The target is a dehalogenase-like hydrolase from Leptospira, or possibly one domain of it: MSGVLFAFDLMDTLIKDPFHSALYKMLPNESREKFIQGRERNAFIEFEKGQIEEDEFLERFYLPEYRNGGLPDPKKIKDFMFSKIRLIPETVEIVKLLKANGNKIVLASNYSVWYKELQKFTEMQEVFSQFDQLYFSCELGVRKPAEEYFQWIQTDYPGMRYVLIDDNATNVEAAGYIGWDTFQFDPKKPSQLGEFFRDQFPNYL

The starting binder is a nanobody: QVQLQESGGGLVQAGGSLRLSCAASGNISDLGIMGWYRQAPGKEREFVAAINSSGRTRYADSVKGRFTISRDNAKNTVYLQMNSLKPEDTAVYYCASLANNYWGQGTQVTVSS

Folding the sequences together gives this model.
Amino acid sequence: MSGVLFAFDLMDTLIKDPFHSALYKMLPNESREKFIQGRERNAFIEFEKGQIEEDEFLERFYLPEYRNGGLPDPKKIKDFMFSKIRLIPETVEIVKLLKANGNKIVLASNYSVWYKELQKFTEMQEVFSQFDQLYFSCELGVRKPAEEYFQWIQTDYPGMRYVLIDDNATNVEAAGYIGWDTFQFDPKKPSQLGEFFRDQFPNYL
Amino acid sequence: QVQLQESGGGLVQAGGSLRLSCAASGNISDLGIMGWYRQAPGKEREFVAAINSSGRTRYADSVKGRFTISRDNAKNTVYLQMNSLKPEDTAVYYCASLANNYWGQGTQVTVSS
């Protein structure tokens, strides 16, 4: 197989992440540090890898000492996250142009089974339909930046030139170490993606 | 420098079985995901099966239930057990370490009707 495979991240690359930008704005300043400190990080990682079910994740959402401390109900946080979808138009436009020009494109996302909640939105169905394959960490059992995550993509598309578009510096660095081309997407400067393609991949749009 | 050597190919009648081996040698540190690919005359090389270092496997739909990939990390060897072979399984079978982009020379499998 020859050619280029473009792999796109989801959160803060194709859609704005409601967890970081909107939820934190809902919390009073004095509650934000407590919310961050109170999160059970292992449960989040396990959920993203598909190792635990939603009920267990919600029970373990906070560390035990924070569960009665006035922090928001995890079920309400879920409802907030999926009350509205905000696409990043510049990235979505590029994905559609790549697809229309016959390129191989895949979604490469650290995400839980909650990707199925995203699929309930018509605009997300349209976005997901652009990709030849969706690689969610919960389905692979492994997440970025682990090299194995990228290697599973390579097993389906061997011998290609791989390009990662991702906002997370650690993921970009990991992909670069294994020989992928990379672009670190900045959701605050989304026009830079078009510049990257015009400069590095002028005949692909 | 890693060298991959396939063995176990040959001629077999439809419905028969073969077991392919892929032995890795050289400066082996981490082979990562190991895979089997095949290429029939006039066709593109296609994915057959893959296995990671902990034994997690993936298979092409065309071989599920008939082929089994396995791995012996102590021997740095990957196996492909091929059962219920069909004429359409006829191909050169290649072993690969995709983390390092190493490929073997291939072993011919021919399935006669």
């Amino acid at each position: 197989m020859s050619g280029v495979l473009f792999a796109f991240d989801l959160m803060d690359t194709l859609i704005k992440d409601p967890f970081h930008s909107a939820l934190y704005k809902m919390l009073p300043n004095e509650s934000r540090e407590k919310f961050i400190q109170g999160r059970e990080r292992n449960a989040f990682i396990e959920f993203e890898k598909g190792q635990i079910e939603e009920d267990e994740f919600l029970e373990r959402f906070y560390l035990p000492e924070y569960r009665n401390g006035g922090l928001p109900d995890p079920k309400k946080i879920k409802d907030f996250m999926f009350s509205k979808i905000r696409l990043i138009p510049e990235t979505v436009e590029i994905v559609k142009l790549l697809k229309a020009n016959g390129n191989k494109i895949v979604l490469a996302s650290n995400y839980s089974v909650w990707y199925k909640e995203l699929q309930k939105f018509t605009e997300m169905q349209e976005v997901f339909s652009q990709f030849d394959q969706l690689y969610f960490s919960c389905e692979l059992g492994v997440r970025k930046p682990a090299e194995e995550y990228f290697q599973w993509i390579q097993t389906d598309y061997p011998g290609m030139r791989y390009v990662l578009i991702d906002d997370n510096a650690t993921n970009v660095e990991a992909a670069g170490y294994i020989g992928w081309d990379t672009f670190q997407f900045d959701p605050k400067k989304p026009s830079q993606l078009g510049e990257f393609f015009r400069d590095q991949f002028p005949n692909y749009l | 420098q890693v060298q991959l050597q396939e063995s176990g190919g040959g001629l077999v009648q439809a419905g028969g079985s073969l077991r392919l081996s892929c032995a890795a040698s050289g400066n082996i540190s981490d082979l990562g995901i190991m895979g089997w690919y095949r290429q029939a005359p006039g066709k593109e090389r296609e994915f057959v099966a893959a296995i990671n270092s902990s034994g997690r496997t993936r298979y092409a739909d065309s071989v599920k239930g008939r082929f089994t990939i396995s791995r012996d990390n102590a021997k740095n060897t990957v196996y492909l057990q091929m059962n219920s072979l069909k004429p359409e399984d006829t191909a050169v079978y290649y072993c690969a370490s995709l983390a390092n982009n190493y490929w073997g020379q291939g072993t011919q499998v021919t399935v006669s009707s």

Residues are numbered sequentially along each chain, not by an antibody scheme. All structures and binding changes here come from computation, not from the lab.

The site comprises the target's helical residues L140, E148, Q151, W152, Q154, T155, D156 and I178, and its loop residues G141, V142, P158 and G159. At the start, the binder's CDR1 sets I33 against target E148, Q151 and W152. From CDR2, N52 hydrogen-bonds to target E148, R56 reaches the backbone of target E139 and L140, and R58 engages target W152, T155 and D156. L98 in CDR3 meets target Q154 and T155, while framework residues Y37, F47 and W103 lie along target T155 and P158. Each mutant edits the binder, starting from the best design so far.

The first mutant, A99D in CDR3, is predicted to bind less strongly than the starting design. A99 only grazes target Q151, and with aspartate the binder has no reliable placement. A charge may be costly this close to the target's surface, but there are no new contacts to check that against.

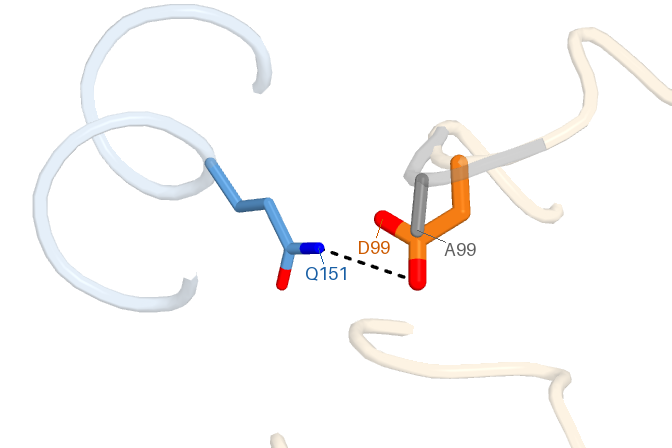
A99D beside target Q151, with the old side chain gray, the new one orange and the target blue. Dashes in these pictures mark polar contacts in a single prediction; the discussion ignores those that don't recur across predictions.

With R58K in CDR2, the binder is a far stronger predicted hit and becomes the best design so far. Like arginine, lysine packs on target W152, hydrogen-bonds to its backbone and to T155, and forms a salt bridge with D156. It also packs against T155 and D156. The binder shifts: its N52 gains a hydrogen bond to the target's L140 backbone and its S53 backbone one to E148, while its Y37 and F47 lose contacts and its D30 nears the like-charged E148. The slimmer lysine tip may let CDR2 settle better while keeping the charge pair.

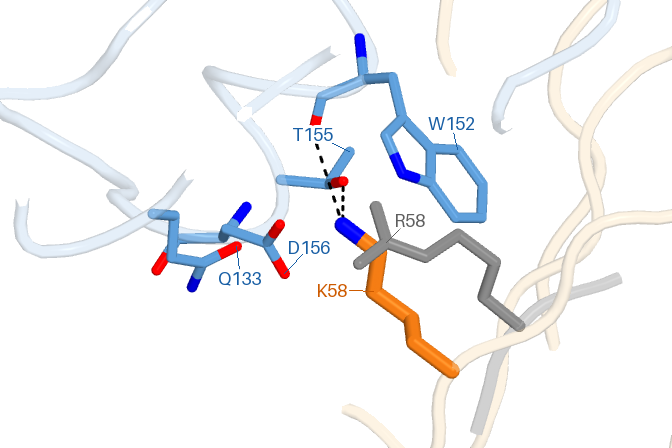
R58K with target Q133, W152, T155 and D156.

According to the model, K58I sharply decreases binding. Lysine's hydrogen bonds and salt bridge to the target give way to no dependable pose at all. Isoleucine is short, branched and uncharged, so it probably leaves target T155 and D156 without their polar partner.

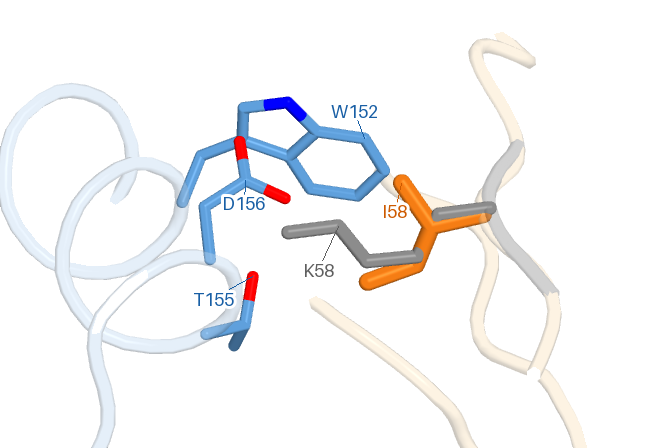
K58I laid onto the earlier design's pose, with target W152, T155 and D156.

Predicted binding under A99P is improved, and the edit is carried forward. Where alanine barely reaches target Q151, proline packs against it, and binder D30 no longer sits close to target E148. Unlike aspartate, the ring adds nonpolar surface without charge, and it may also steady CDR3.

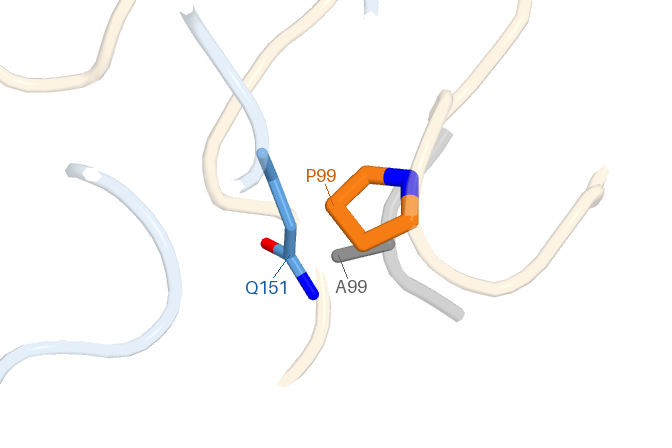
A99P beside target Q151.

The CDR1 mutant I33N is expected to bind about as strongly as the best design so far, and is not kept. Isoleucine packs on target E148, Q151, W152 and T155. Asparagine keeps the packing on E148 and W152 and adds a hydrogen bond to the E148 backbone, while binder A50 comes to rest on W152. These gains plausibly offset the lost packing.

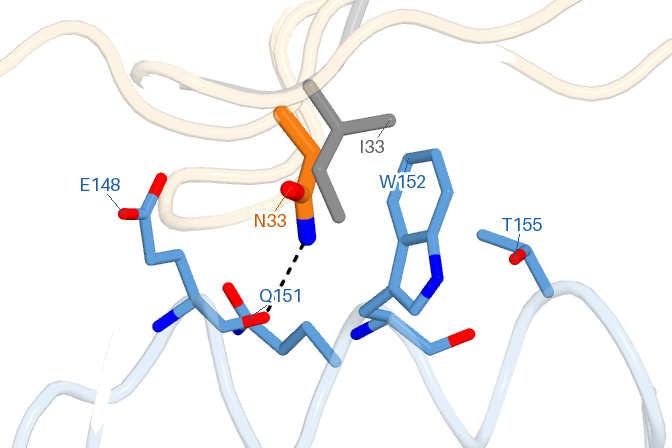
I33N among target E148, Q151, W152 and T155.

N52D in CDR2 gives a much weaker predicted hit. Asparagine hydrogen-bonds to the target's L140 backbone and packs on W152. In a shifted pose, aspartate hydrogen-bonds to W152 and lies against it and E148. Binder I33 and Y37 gain hydrogen bonds, but binder S54 loses its hold on target L140 and G141. A likely cause of the drop is the negative charge placed beside the target's glutamate.

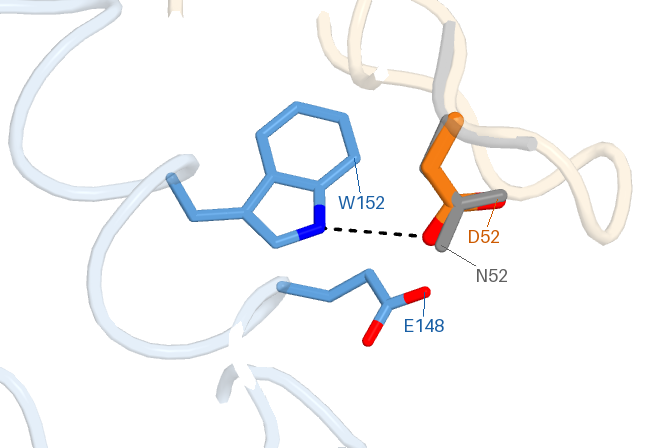
N52D with target E148 and W152, the old binder laid onto the new pose.

Together, I33Q in CDR1 and I51K in CDR2 greatly decrease modelled binding. Beforehand, I33 packs across the target helix from E148 to T155, and I51 only brushes W152. Afterwards, the binder cannot be placed with confidence. Glutamine may be too long, or lysine may disturb a position that usually faces the nanobody's core, but this mutant cannot separate the two.

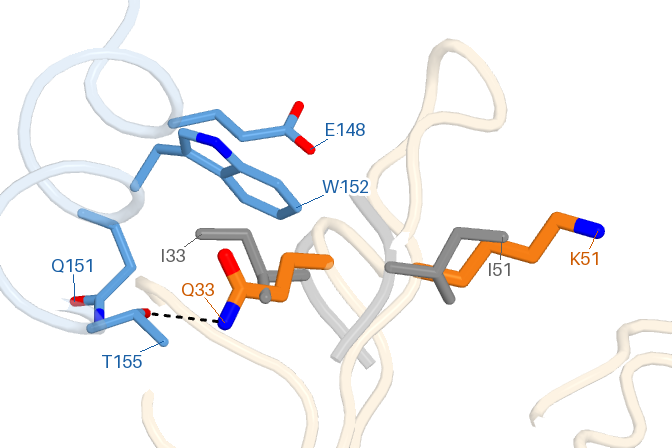
I33Q and I51K with target E148, Q151, W152 and T155.

Under G32P in CDR1, computed binding is preserved, and the best design so far stands. Proline packs on target E148, which glycine hardly touches. Binder A50 and R56 gain packing on target W152 and L140 respectively, but R56 loses a salt bridge with target E139. The changes appear to cancel.

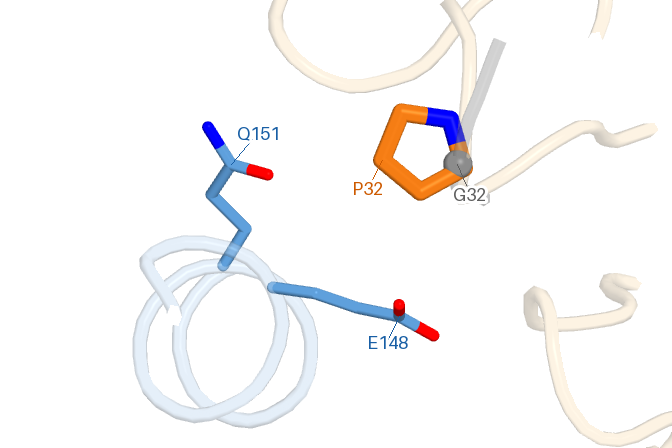
G32P near target E148 and Q151.

The I33H mutant is predicted to bind far less strongly than the best design so far. Isoleucine's packing on target E148, Q151, W152 and T155 is replaced by no credible pose. Since asparagine is tolerated here, polarity alone is an unlikely explanation, and the wider, rigid ring may simply not fit.

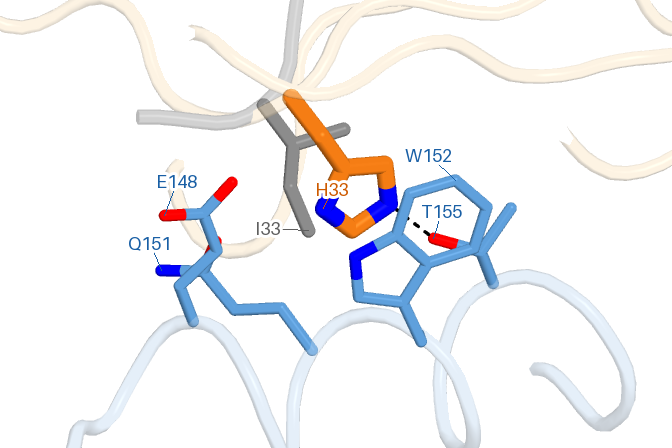
I33H among target E148, Q151, W152 and T155.

T57R in CDR2 makes a comparable hit in the prediction and is left behind. Both threonine and arginine only skim target W152, and binder D30 again approaches target E148. The added positive charge finds no partner, which suggests that this side chain points away from the site.

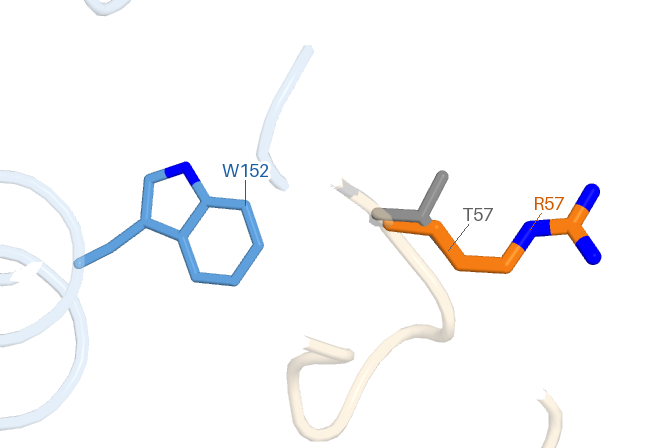
T57R near target W152.

In the model, K58L reduces binding drastically. Lysine bonds to target W152, T155 and D156, whereas leucine yields no trustworthy pose. Leucine branches at a different point from isoleucine yet fares similarly, so the missing charge and reach look more important than the exact nonpolar shape.

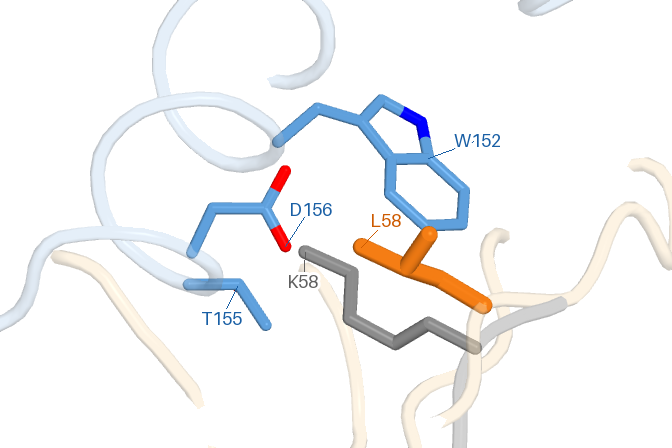
K58L with target W152, T155 and D156.

Binding under N52S is predicted to improve, making this the best design so far. Asparagine's contacts with target L140 and W152 are exchanged for serine's hydrogen bond and packing with E148. As the pose shifts, the binder's I33 backbone bonds to target Q151 and its Y37 to the T155 backbone. Binder I33 and S53 lose contacts with E148, and binder D30 nears target E147. The same I33 and Y37 bonds appear with N52D, so they cannot be the whole explanation. A small, uncharged residue seems to suit the space beside E148.

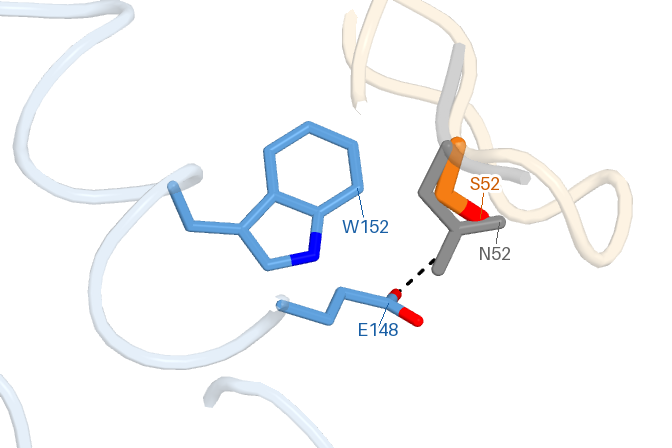
N52S with target E148 and W152, the old binder laid onto the new pose.

D30N in CDR1 is expected to bind as strongly as the best design so far, and is not adopted. Aspartate sits near the like-charged target E147, which asparagine scarcely touches. Removing the repulsion brings no clear benefit, perhaps because water screens charges at the rim of an interface.

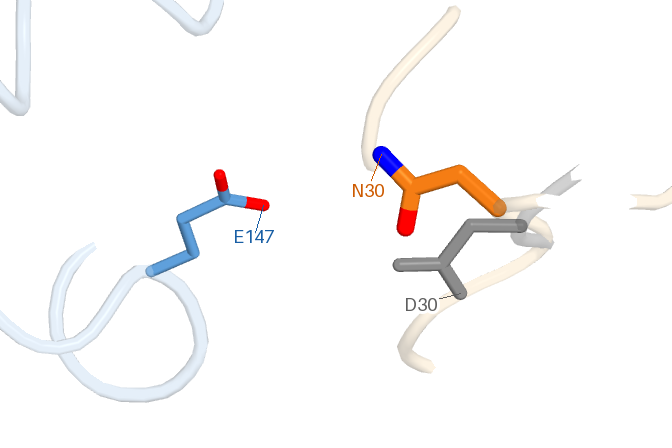
D30N near target E147.

The binder with T57Y is a comparable predicted hit, so threonine stays. Tyrosine, like threonine, makes only glancing contact with target W152. Binder S54 gains a hydrogen bond to target E148 as binder K58 loses one to target T155. As with arginine, the extra bulk seems to go unused.

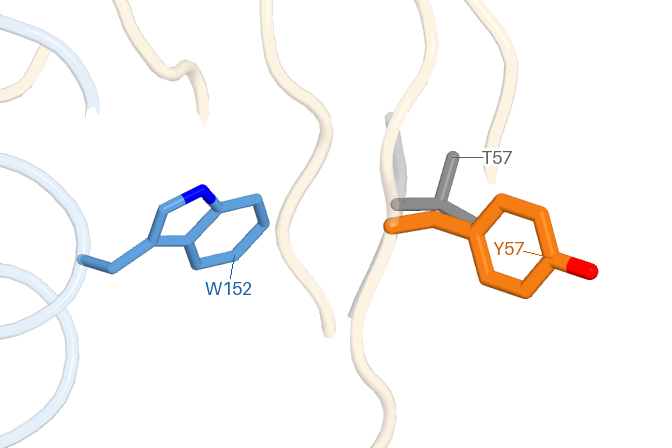
T57Y near target W152.

S52A leaves modelled binding essentially unaffected, and serine is retained. Alanine gives up the hydrogen bond to target E148 but packs on both E148 and W152. Binder S54 picks up a bond to E148, and binder K58 loses its bond to target T155. This suggests that being small and neutral matters more here than having a hydroxyl.

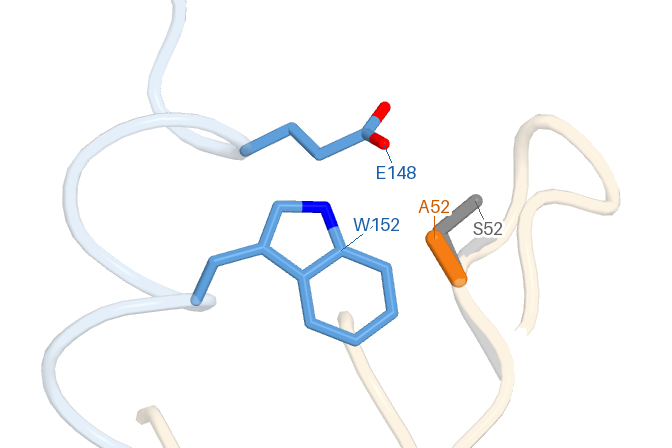
S52A with target E148 and W152.

Under L98F and N100D, both in CDR3, predicted binding is improved, and both edits are carried forward. Leucine packs on target T155 and bonds through its backbone to Q154, whereas phenylalanine spreads over Q151, Q154, T155 and P158. Binder P99 now supplies the backbone bond to Q154 and also packs on target I178, and binder D30 leaves target E147. Position 100 has no lasting target contact before or after. The broad aromatic ring is a plausible contributor, but neither edit is tested alone, so the gain belongs to the pair.

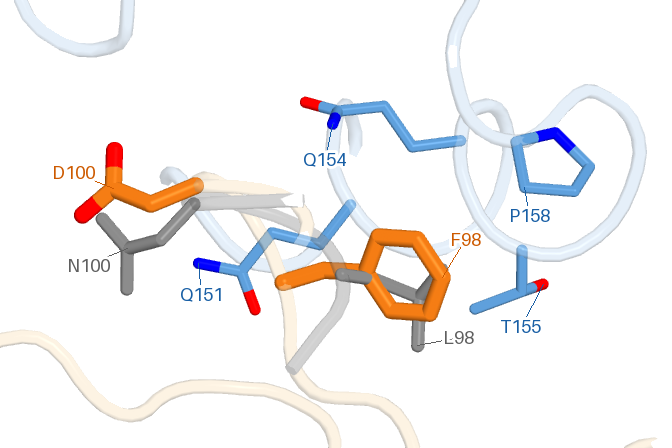
L98F and N100D with target Q151, Q154, T155 and P158.

The I33G mutant is computed to bind much less strongly than the best design so far. Isoleucine packs on target Q151, W152 and T155 and bonds through its backbone to Q151, but with glycine no convincing pose emerges. Removing the side chain probably leaves a gap and loosens CDR1. Alongside asparagine and histidine, this points to a need for a mid-sized residue.

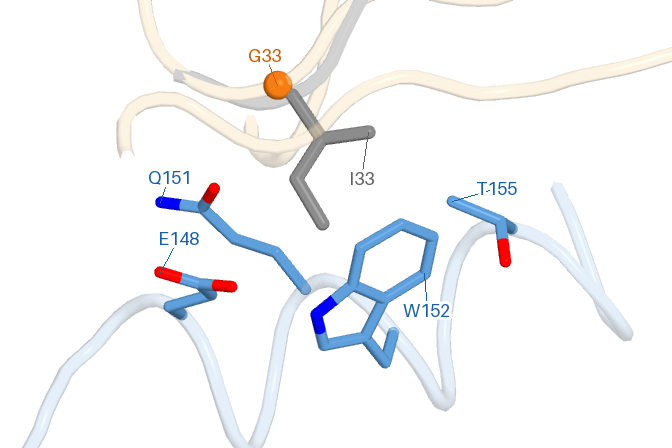
I33G laid onto the earlier design's pose, with target E148, Q151, W152 and T155.

A50I in CDR2 produces a far weaker predicted hit. Alanine's methyl group rests on target W152, while with isoleucine the binder finds no reliable position. The larger, branched side chain presumably crowds the tryptophan.

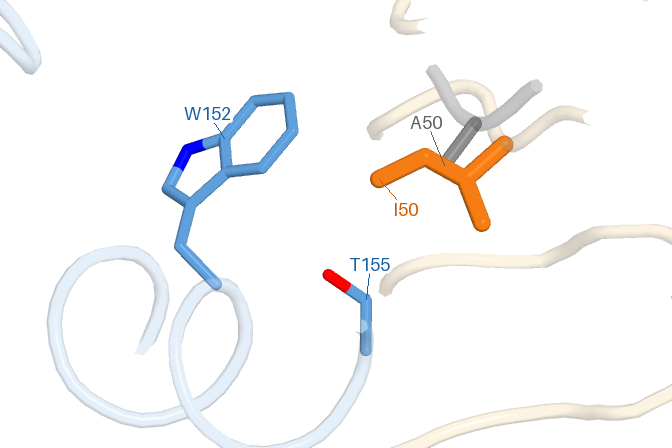
A50I with target W152 and T155.

The best design overall carries N52S, R58K, L98F, A99P and N100D. It has a confidently modelled interface and is predicted to bind far better than the start: QVQLQESGGGLVQAGGSLRLSCAASGNISDLGIMGWYRQAPGKEREFVAAISSSGRTKYADSVKGRFTISRDNAKNTVYLQMNSLKPEDTAVYYCASFPDNYWGQGTQVTVSS

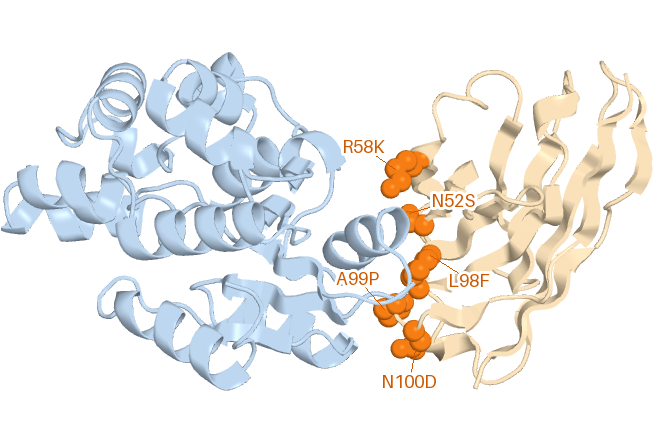
The whole final complex, with the target pale blue, the binder pale orange and side chains that differ from the start as orange spheres.

For this target, the predictions favor a binder that fits closely around W152 and its helix. At binder position 58 they favor lysine, well ahead of arginine, to reach target T155 and D156. Position 33 suits a mid-sized residue, isoleucine or asparagine. Position 50 suits alanine against target W152, and position 52 a small, neutral serine or alanine beside target E148. In CDR3 they favor P99 on target Q151 and I178, and the broad F98 across Q151, Q154, T155 and P158, though F98 is tested only with D100. Binder R56, which forms a salt bridge with target E148 in the final design, and Y37 and W103 on target P158 complete the interface but are never varied.

The predictions argue against isoleucine or leucine at 58, glycine or histidine at 33, added bulk at 50, aspartate at 52 or 99, and the combination of I33Q with I51K. The edits tried at binder positions 30, 32 and 57 make little predicted difference.